Substitutions in a minibinder against a bacterial hemerythrin-like protein

The target is a bacterial hemerythrin-like domain-containing protein.

Target sequence: MTNNHKFVWNDSYSVKVPVLDEQHKKFFDIAKHISDLPDNRDYSSFRKSLILTIVELARYALNSLRYEEEFLIKHNCNECEEHCAFHDRFREKVKDLLKRACDEKEDIHKLSDEVSAFAENWITYHIAYVDKKCIDNMIIDKANNF

Starting binder sequence: SLEDEIRDRLARVKESGDEDAFYRFIEFILENPDVSLRILYRVAMAFFDAFDSFSFFGDGDFRRRRRRRF

Modelled complex:
């Protein structure tokens, strides 16, 4: 019923930098996995699956976002400080989600919905607009060594 | 014990700074059905905290250092 294709990569998301595009595609895969978590009655198994998925978000935050920050700084992007602030919010949110996923008092299915909404908002606003705008501005700068 | 084994291995993985070792350790923990939520939380938060303070370039909080250069 809710299986639309909002977590499917297409070329409109490309920032025209292959390594950054591959990292964004990894995020799309994580978001789709969250959306596809089985809605079964084994509460413990669902919680462990959700925790693993949030760990993958943490991995993305520590590796891919840091790579993107380094890339922007290396290429003198004017928006780098504001961009890093968005990434700090991502990291803080992931820490909050992980703590709550391990709290036995949390409604794990409602938390899963929150994680899914978080991933959707990251795709529609940060990846689709913020990253693309920042990279487009950087490409105009001809100081790039590519 | 399982908890002791997990604690010892976590300490070694943290000292290594090896990101892949952390991911393999998380997978090991998740494959064990007897791991309590408390243990899993401690491991996952230790993983996140270690890499939040860990620099790919070995300099600690690398975001602050890069921002001061620009």
């Amino acid at each position: 019923m809710t299986n639309n294709h909002k977590f499917v990569w297409n070329d409109s998301y490309s920032v025209k930098v292959p390594v950054l595009d591959e990292q964004h595609k990894k995020f799309f895969d994580i978001a789709k996995h969250i959306s596809d978590l089985p809605d079964n009655r084994d509460y413990s198994s669902f919680r462990k699956s959700l925790i693993l998925t949030i760990v993958e978000l943490a991995r993305y935050a520590l590796n891919s976002l840091r790579y993107e920050e380094e890339f922007l700084i290396k290429h003198n992007c004017n928006e780098c400080e504001e961009h890093c602030a968005f990434h700090d919010r991502f990291r803080e949110k992931v820490k909050d989600l992980l703590k709550r996923a391990c709290d036995e008092k949390e409604d794990i299915h409602k938390l899963s919905d929150e994680v899914s909404a978080f991933a959707e908002n990251w795709i529609t606003y940060h990846i689709a607009y913020v990253d693309k705008k920042c990279i487009d501005n950087m490409i105009i700068d001809k100081a790039n060594n590519f | 014990s399982l908890e002791d084994e997990i604690r010892d291995r976590l300490a070694r993985v943290k000292e290594s700074g090896d990101e892949d070792a952390f991911y393999r350790f998380i997978e090991f923990i998740l494959e064990n059905p007897d791991v309590s939520l408390r243990i899993l939380y401690r491991v996952a938060m230790a993983f996140f905290d270690a890499f939040d303070s860990f620099s790919f370039f070995g300099d600690g909080d690398f975001r602050r250092r890069r921002r001061r250069r620009f």

Every structure and binding outcome here is a computational prediction, and none comes from an assay.

1. Can the binder substitutions Y41G and R66F together be regarded as beneficial? No, they are predicted to be inconsequential. Y41 rests against the target's K99 and C102, whereas glycine only grazes C102. Binder F66 gains a firmer contact with target I73, but binder F56 leaves target R66. Gains and losses may cancel, and the starting design remains the parent, the best so far.

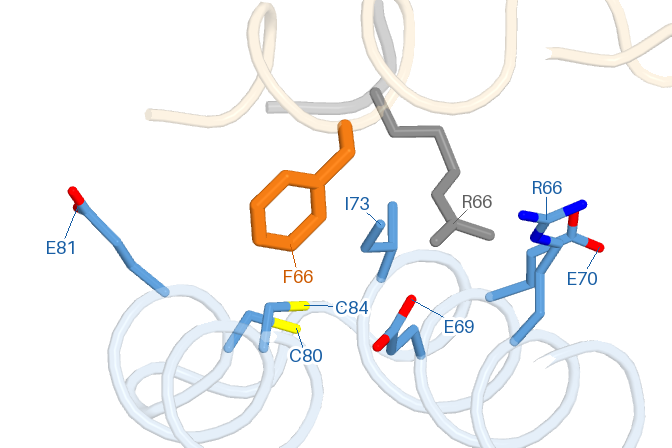
R66F near target E70 and I73, with the old side chain gray, the new one orange and target residues blue. In every panel, a dashed line is a polar contact in that particular model; only those that persist from model to model count as bonds in the text.

2. Is L37R likely to hurt the interaction? Yes, the prediction is that it does. Binder L37 lies against target R47, and the mutant cannot be placed reliably. A second arginine there plausibly brings charge repulsion.

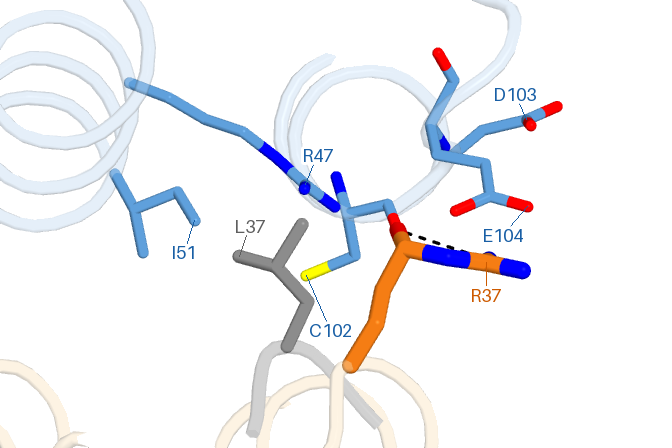
L37R with target R47, I51 and E104.

3. Would you keep L30E or drop it? Keep it, as predicted binding improves. Like the leucine, E30 touches target L52, but it adds a salt bridge to target R41 and hydrogen bonds to S49 and, through backbone, K48. Glutamate seems to suit this basic, polar edge. The binder also shifts: its E19 trades target N63 for K26, and its F22 meets target V55 and E56. This mutant becomes the parent.

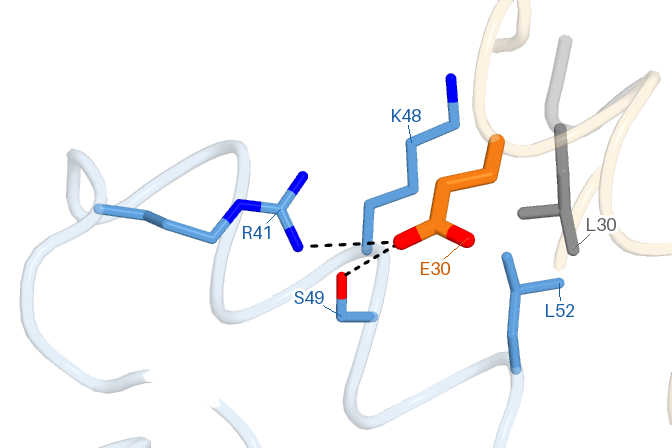
L30E with target R41, K48, S49 and L52.

4. Does F47Y affect how the binder binds? It seems to: modelled binding improves. Tyrosine keeps the phenylalanine's contacts with target V55, A58 and R59 and also reaches L62. No new hydrogen bond appears, so fuller packing is the likelier reason. F47Y is carried forward.

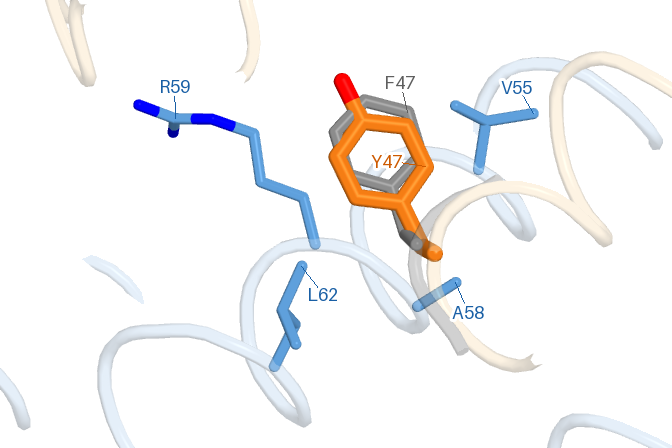
F47Y with target V55, A58, R59 and L62.

5. Do F48E and S55F bring stronger binding than the parent's? Yes, stronger binding is predicted. Binder F48 touches target A58, V94 and K95, while E48 lies along K95, L98 and K99, where the lysines may welcome its charge. Binder S55 has no lasting partner, but F55 spreads over target D88, R91 and E92. The pose moves again, bringing binder V13 and S16 into backbone hydrogen bonds with target R59. Neither substitution can be credited alone, and both join the parent.

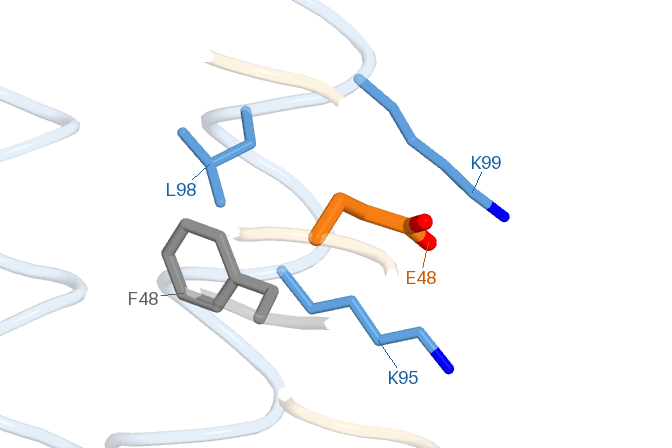
F48E with target K95, L98 and K99, the old binder laid onto the new pose.

6. Can Y23F be counted as beneficial? No, it is predicted to be strongly detrimental. Binder Y23 leans on target E56 and hydrogen-bonds to it, and the mutant has no dependable pose. Only the hydroxyl is removed, which suggests that this bond matters greatly.

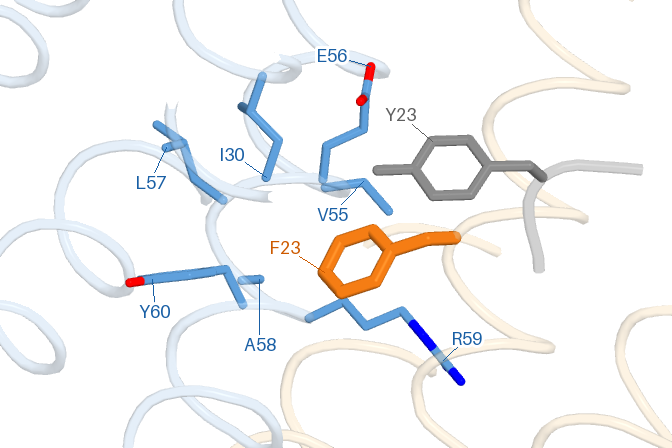
Y23F near target E56 and R59, the mutant laid onto the parent's pose.

7. Is F51A likely to harm the interaction? Yes, it is expected to harm it badly. Binder F51 sits among target A58, A61, L62, V94 and L98, flanked by R91 and K95. With alanine, no convincing complex emerges, probably because a methyl group leaves this largely hydrophobic pocket empty.

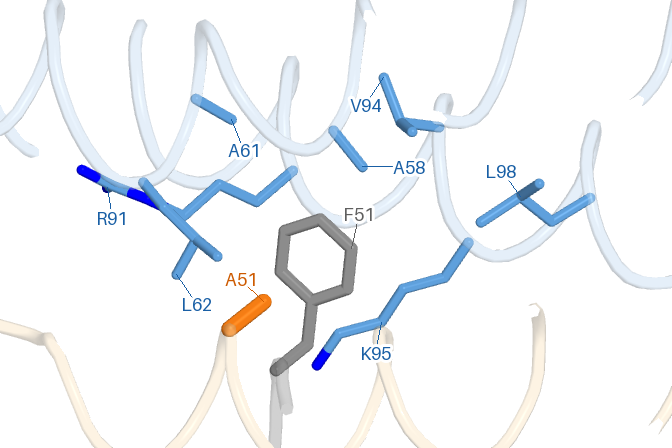
F51A with target A58, A61, L62, V94 and L98.

8. Would you keep or drop a mutant with E19S and Y23F? Drop it, since predicted binding suffers greatly and the pose becomes uncertain. Serine cannot make binder E19's salt bridges to target K26 and R59. Yet Y23F alone already does comparable damage, so the cost of E19S is unknown.

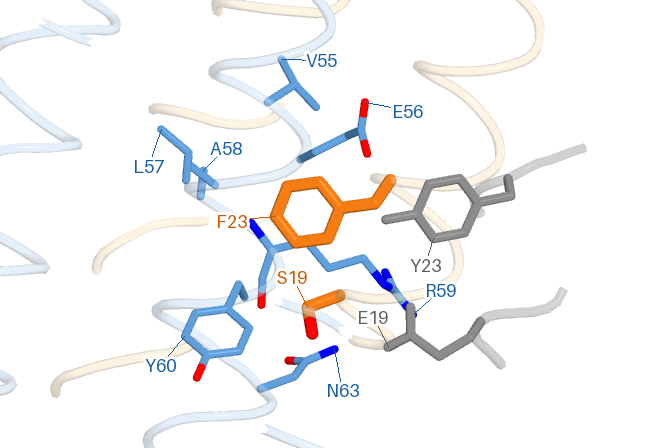
Y23F and E19S near target E56, R59 and N63, the mutant laid onto the parent's pose.

9. Does F51H change how the binder binds? It seems to: computed binding weakens sharply, and no trustworthy pose is found. Histidine offers a ring, but a smaller, polar one. Taken with alanine, this suggests that the pocket between target L62 and V94 needs both bulk and hydrophobicity.

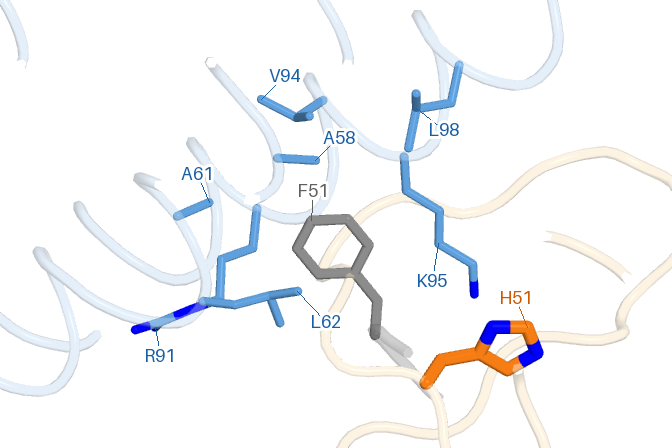
F51H with target L62, V94 and L98, the mutant laid onto the parent's pose.

10. Do I26V and Y41S yield stronger binding than the parent's? No, predicted binding weakens. Binder Y41 now touches target R47, I51, C102 and E104, hydrogen-bonding to the last, while serine retains only C102. Binder I26 brushes target L52 and V55, and valine only L52. Binder F51 also loses target L98. Reduced packing may be responsible, but the two substitutions cannot be separated.

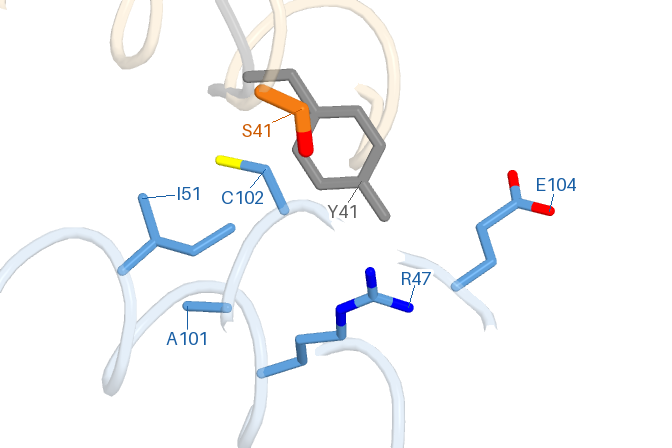
Y41S with target R47, I51, C102 and E104.

11. Can E19D be regarded as helpful? No, it is inconsequential in the prediction. The shorter aspartate gives up packing against target K26 but keeps the salt bridges to K26 and R59, so charge appears to matter more than length. Binder Y41 also lets go of target E104 without evident cost. The parent stays.

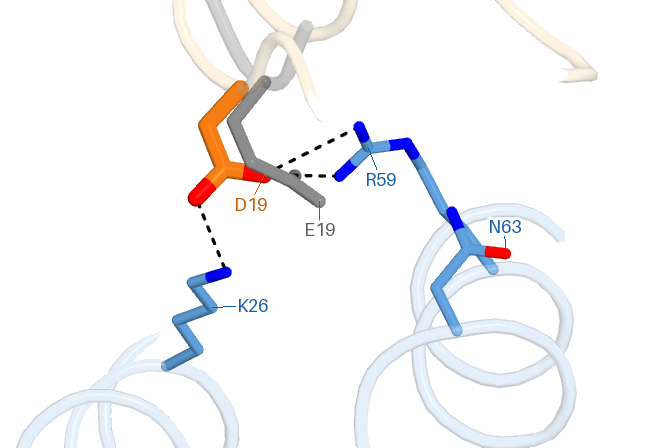
E19D with target K26, R59 and N63.

12. Is P33R likely to hurt the interaction? Yes, it is predicted to hurt considerably. P33, in a binder loop, only skims target K48, whereas arginine lies against L52. Target R59 loses its bonds to binder V13, S16 and E19 and pairs with binder E30 instead. The proline may hold the loop in a shape that keeps the interface aligned.

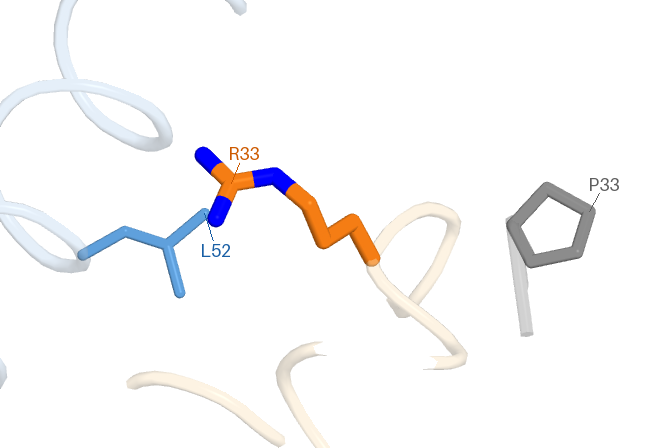
P33R with target L52, the old binder laid onto the new pose.

13. Would you keep R63K or drop it? Drop it, because modelled binding falls steeply. Binder R63 rests on target I73 and C84, hydrogen-bonds to the C84 backbone and forms a salt bridge with D88, despite the like charge of target R91 nearby. Lysine holds no steady contact. Arginine's longer reach and broad, hydrogen-bonding tip apparently provide what charge alone cannot.

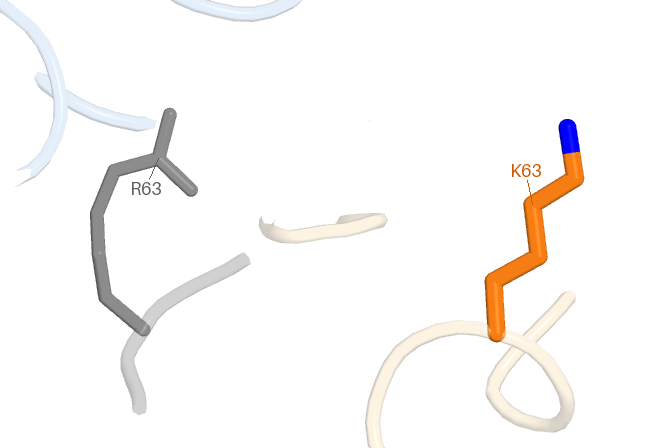
R63K, the old binder laid onto the new pose, with no target residue close enough to be drawn.

14. Do Y41S and R64K affect binding? In the prediction, they don't appear to. Serine again keeps only target C102, and binder position 64 loses a faint contact with target D88. Elsewhere, binder I26 and A44 settle against target L52 and L98, while binder M45 loses L98 and C102. Repacking may offset the missing ring, so Y41 is not indispensable. The parent is unchanged.

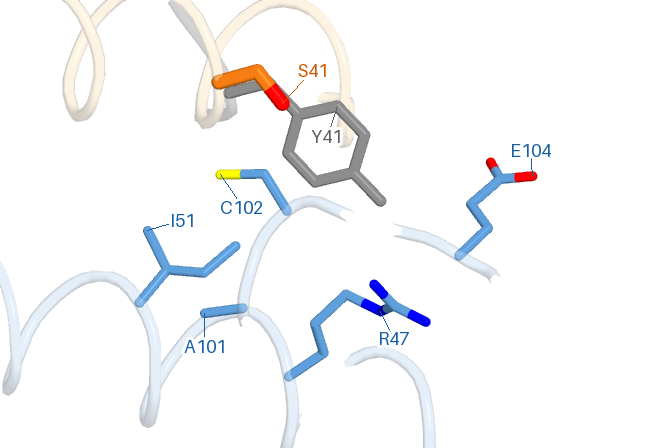
Y41S beside target R47, I51, C102 and E104.

15. Do Y23F and Y41S bind more strongly than the parent? No, far weaker binding is predicted, with no reliable placement. The mutant lacks the groups that hydrogen-bond to target E56 and E104. Y23F is the likelier cause, since it is this damaging alone and Y41S is tolerated alongside R64K.

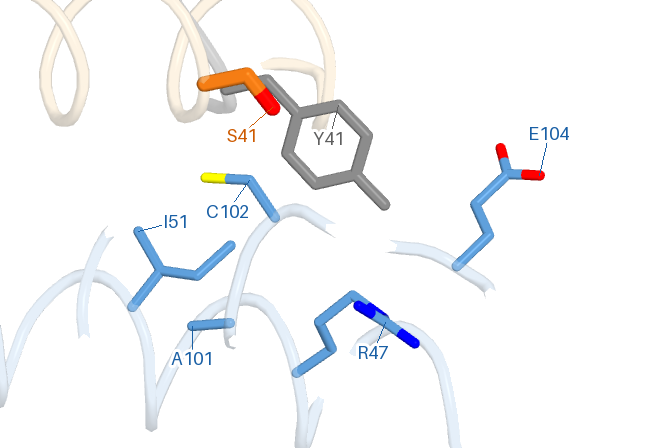
Y41S near target R47, I51, C102 and E104.

16. Can Y47W be considered beneficial? No, it is computed to be highly detrimental. Binder Y47 fits against target V55, A58 and L62, but tryptophan yields no credible pose. The site accepts phenylalanine and prefers tyrosine, so the double ring is probably too bulky or ill-shaped.

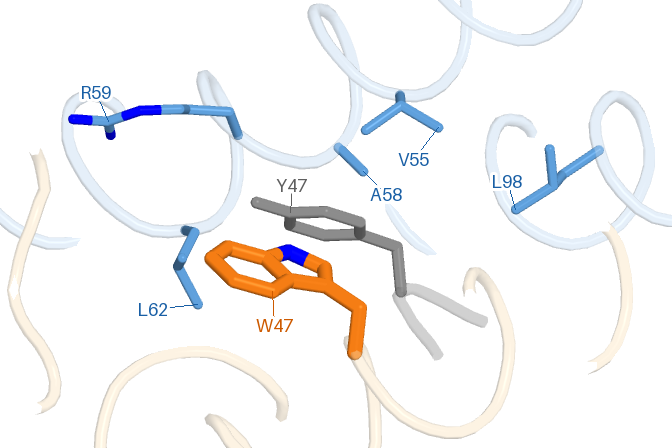
Y47W with target V55, A58, R59 and L62.

17. Is Y41A likely to hurt the interaction? Yes, it is expected to. Alanine keeps target C102 but loses R47, I51 and E104, and binder M45 and F51 both leave target L98, though a few contacts form elsewhere. Tyrosine seems useful here, but the contacts do not clearly explain why small residues are tolerated in some mutants and not others.

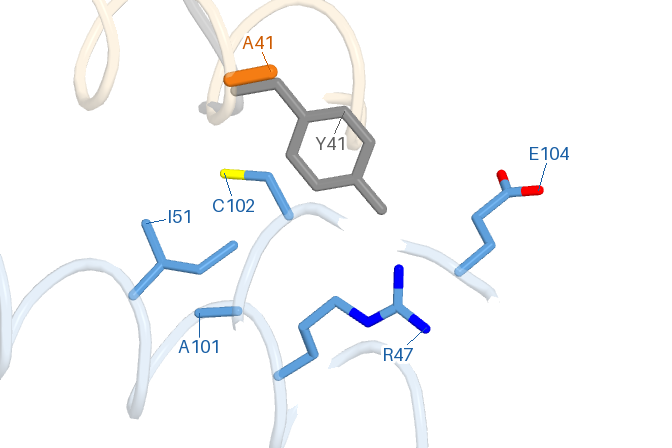
Y41A with target R47, I51, C102 and E104.

18. Would you keep or drop I29A with G60A? Drop the pair, as predicted binding suffers severely and no pose is dependable. Binder I29 presses against target L52 and makes a backbone hydrogen bond with K48, while binder G60 sits in a loop without a steady partner. Lost packing or a strained loop could each be responsible.

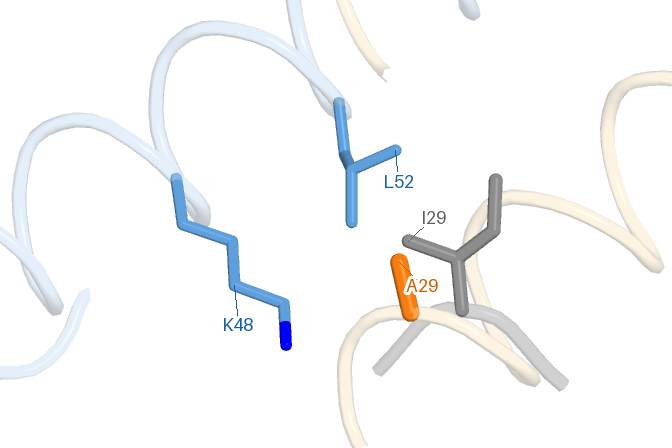
I29A with target K48 and L52, the mutant laid onto the parent's pose.

The best design overall is the mutant from trial 5, carrying L30E, F47Y, F48E and S55F. It is predicted to bind far better than the start, with a confidently modelled interface.

Final binder sequence: SLEDEIRDRLARVKESGDEDAFYRFIEFIEENPDVSLRILYRVAMAYEDAFDSFFFFGDGDFRRRRRRRF

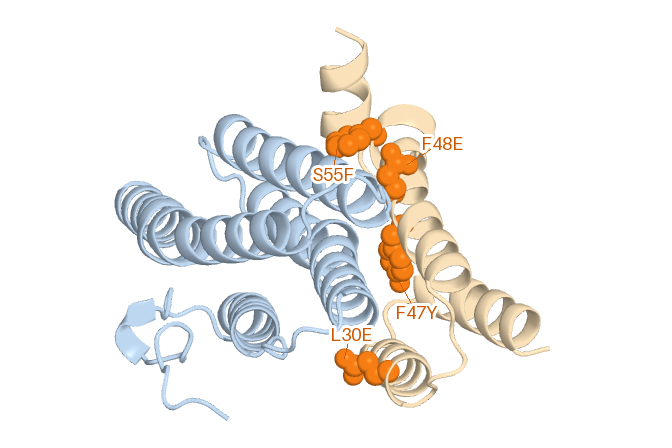
The whole final complex, with the target pale blue, the binder pale orange and the side chains that differ from the start as orange spheres.

The predictions favor a hydrophobic center of well-fitted rings: binder F51 in the pocket formed by target A58, A61, L62, V94 and L98, and binder Y47 against target V55, A58 and L62. Around it, they favor tyrosine at binder position 23 for target E56, arginine at 63 for target C84 and D88, and either acidic residue at 19 for target K26 and R59.

They also favor glutamate at binder position 30, although only its contact with target L52 persists in the final model, and E48 with F55 as a pair along the target helix bearing R91 and K95. Tyrosine is the safer choice at binder position 41, and P33, I29 and G60 are best retained, the last two having been tested only together. In the binder, the predictions argue against arginine at 33 or 37, a small or polar residue at 51, tryptophan at 47, and the seemingly mild swaps Y23F and R63K.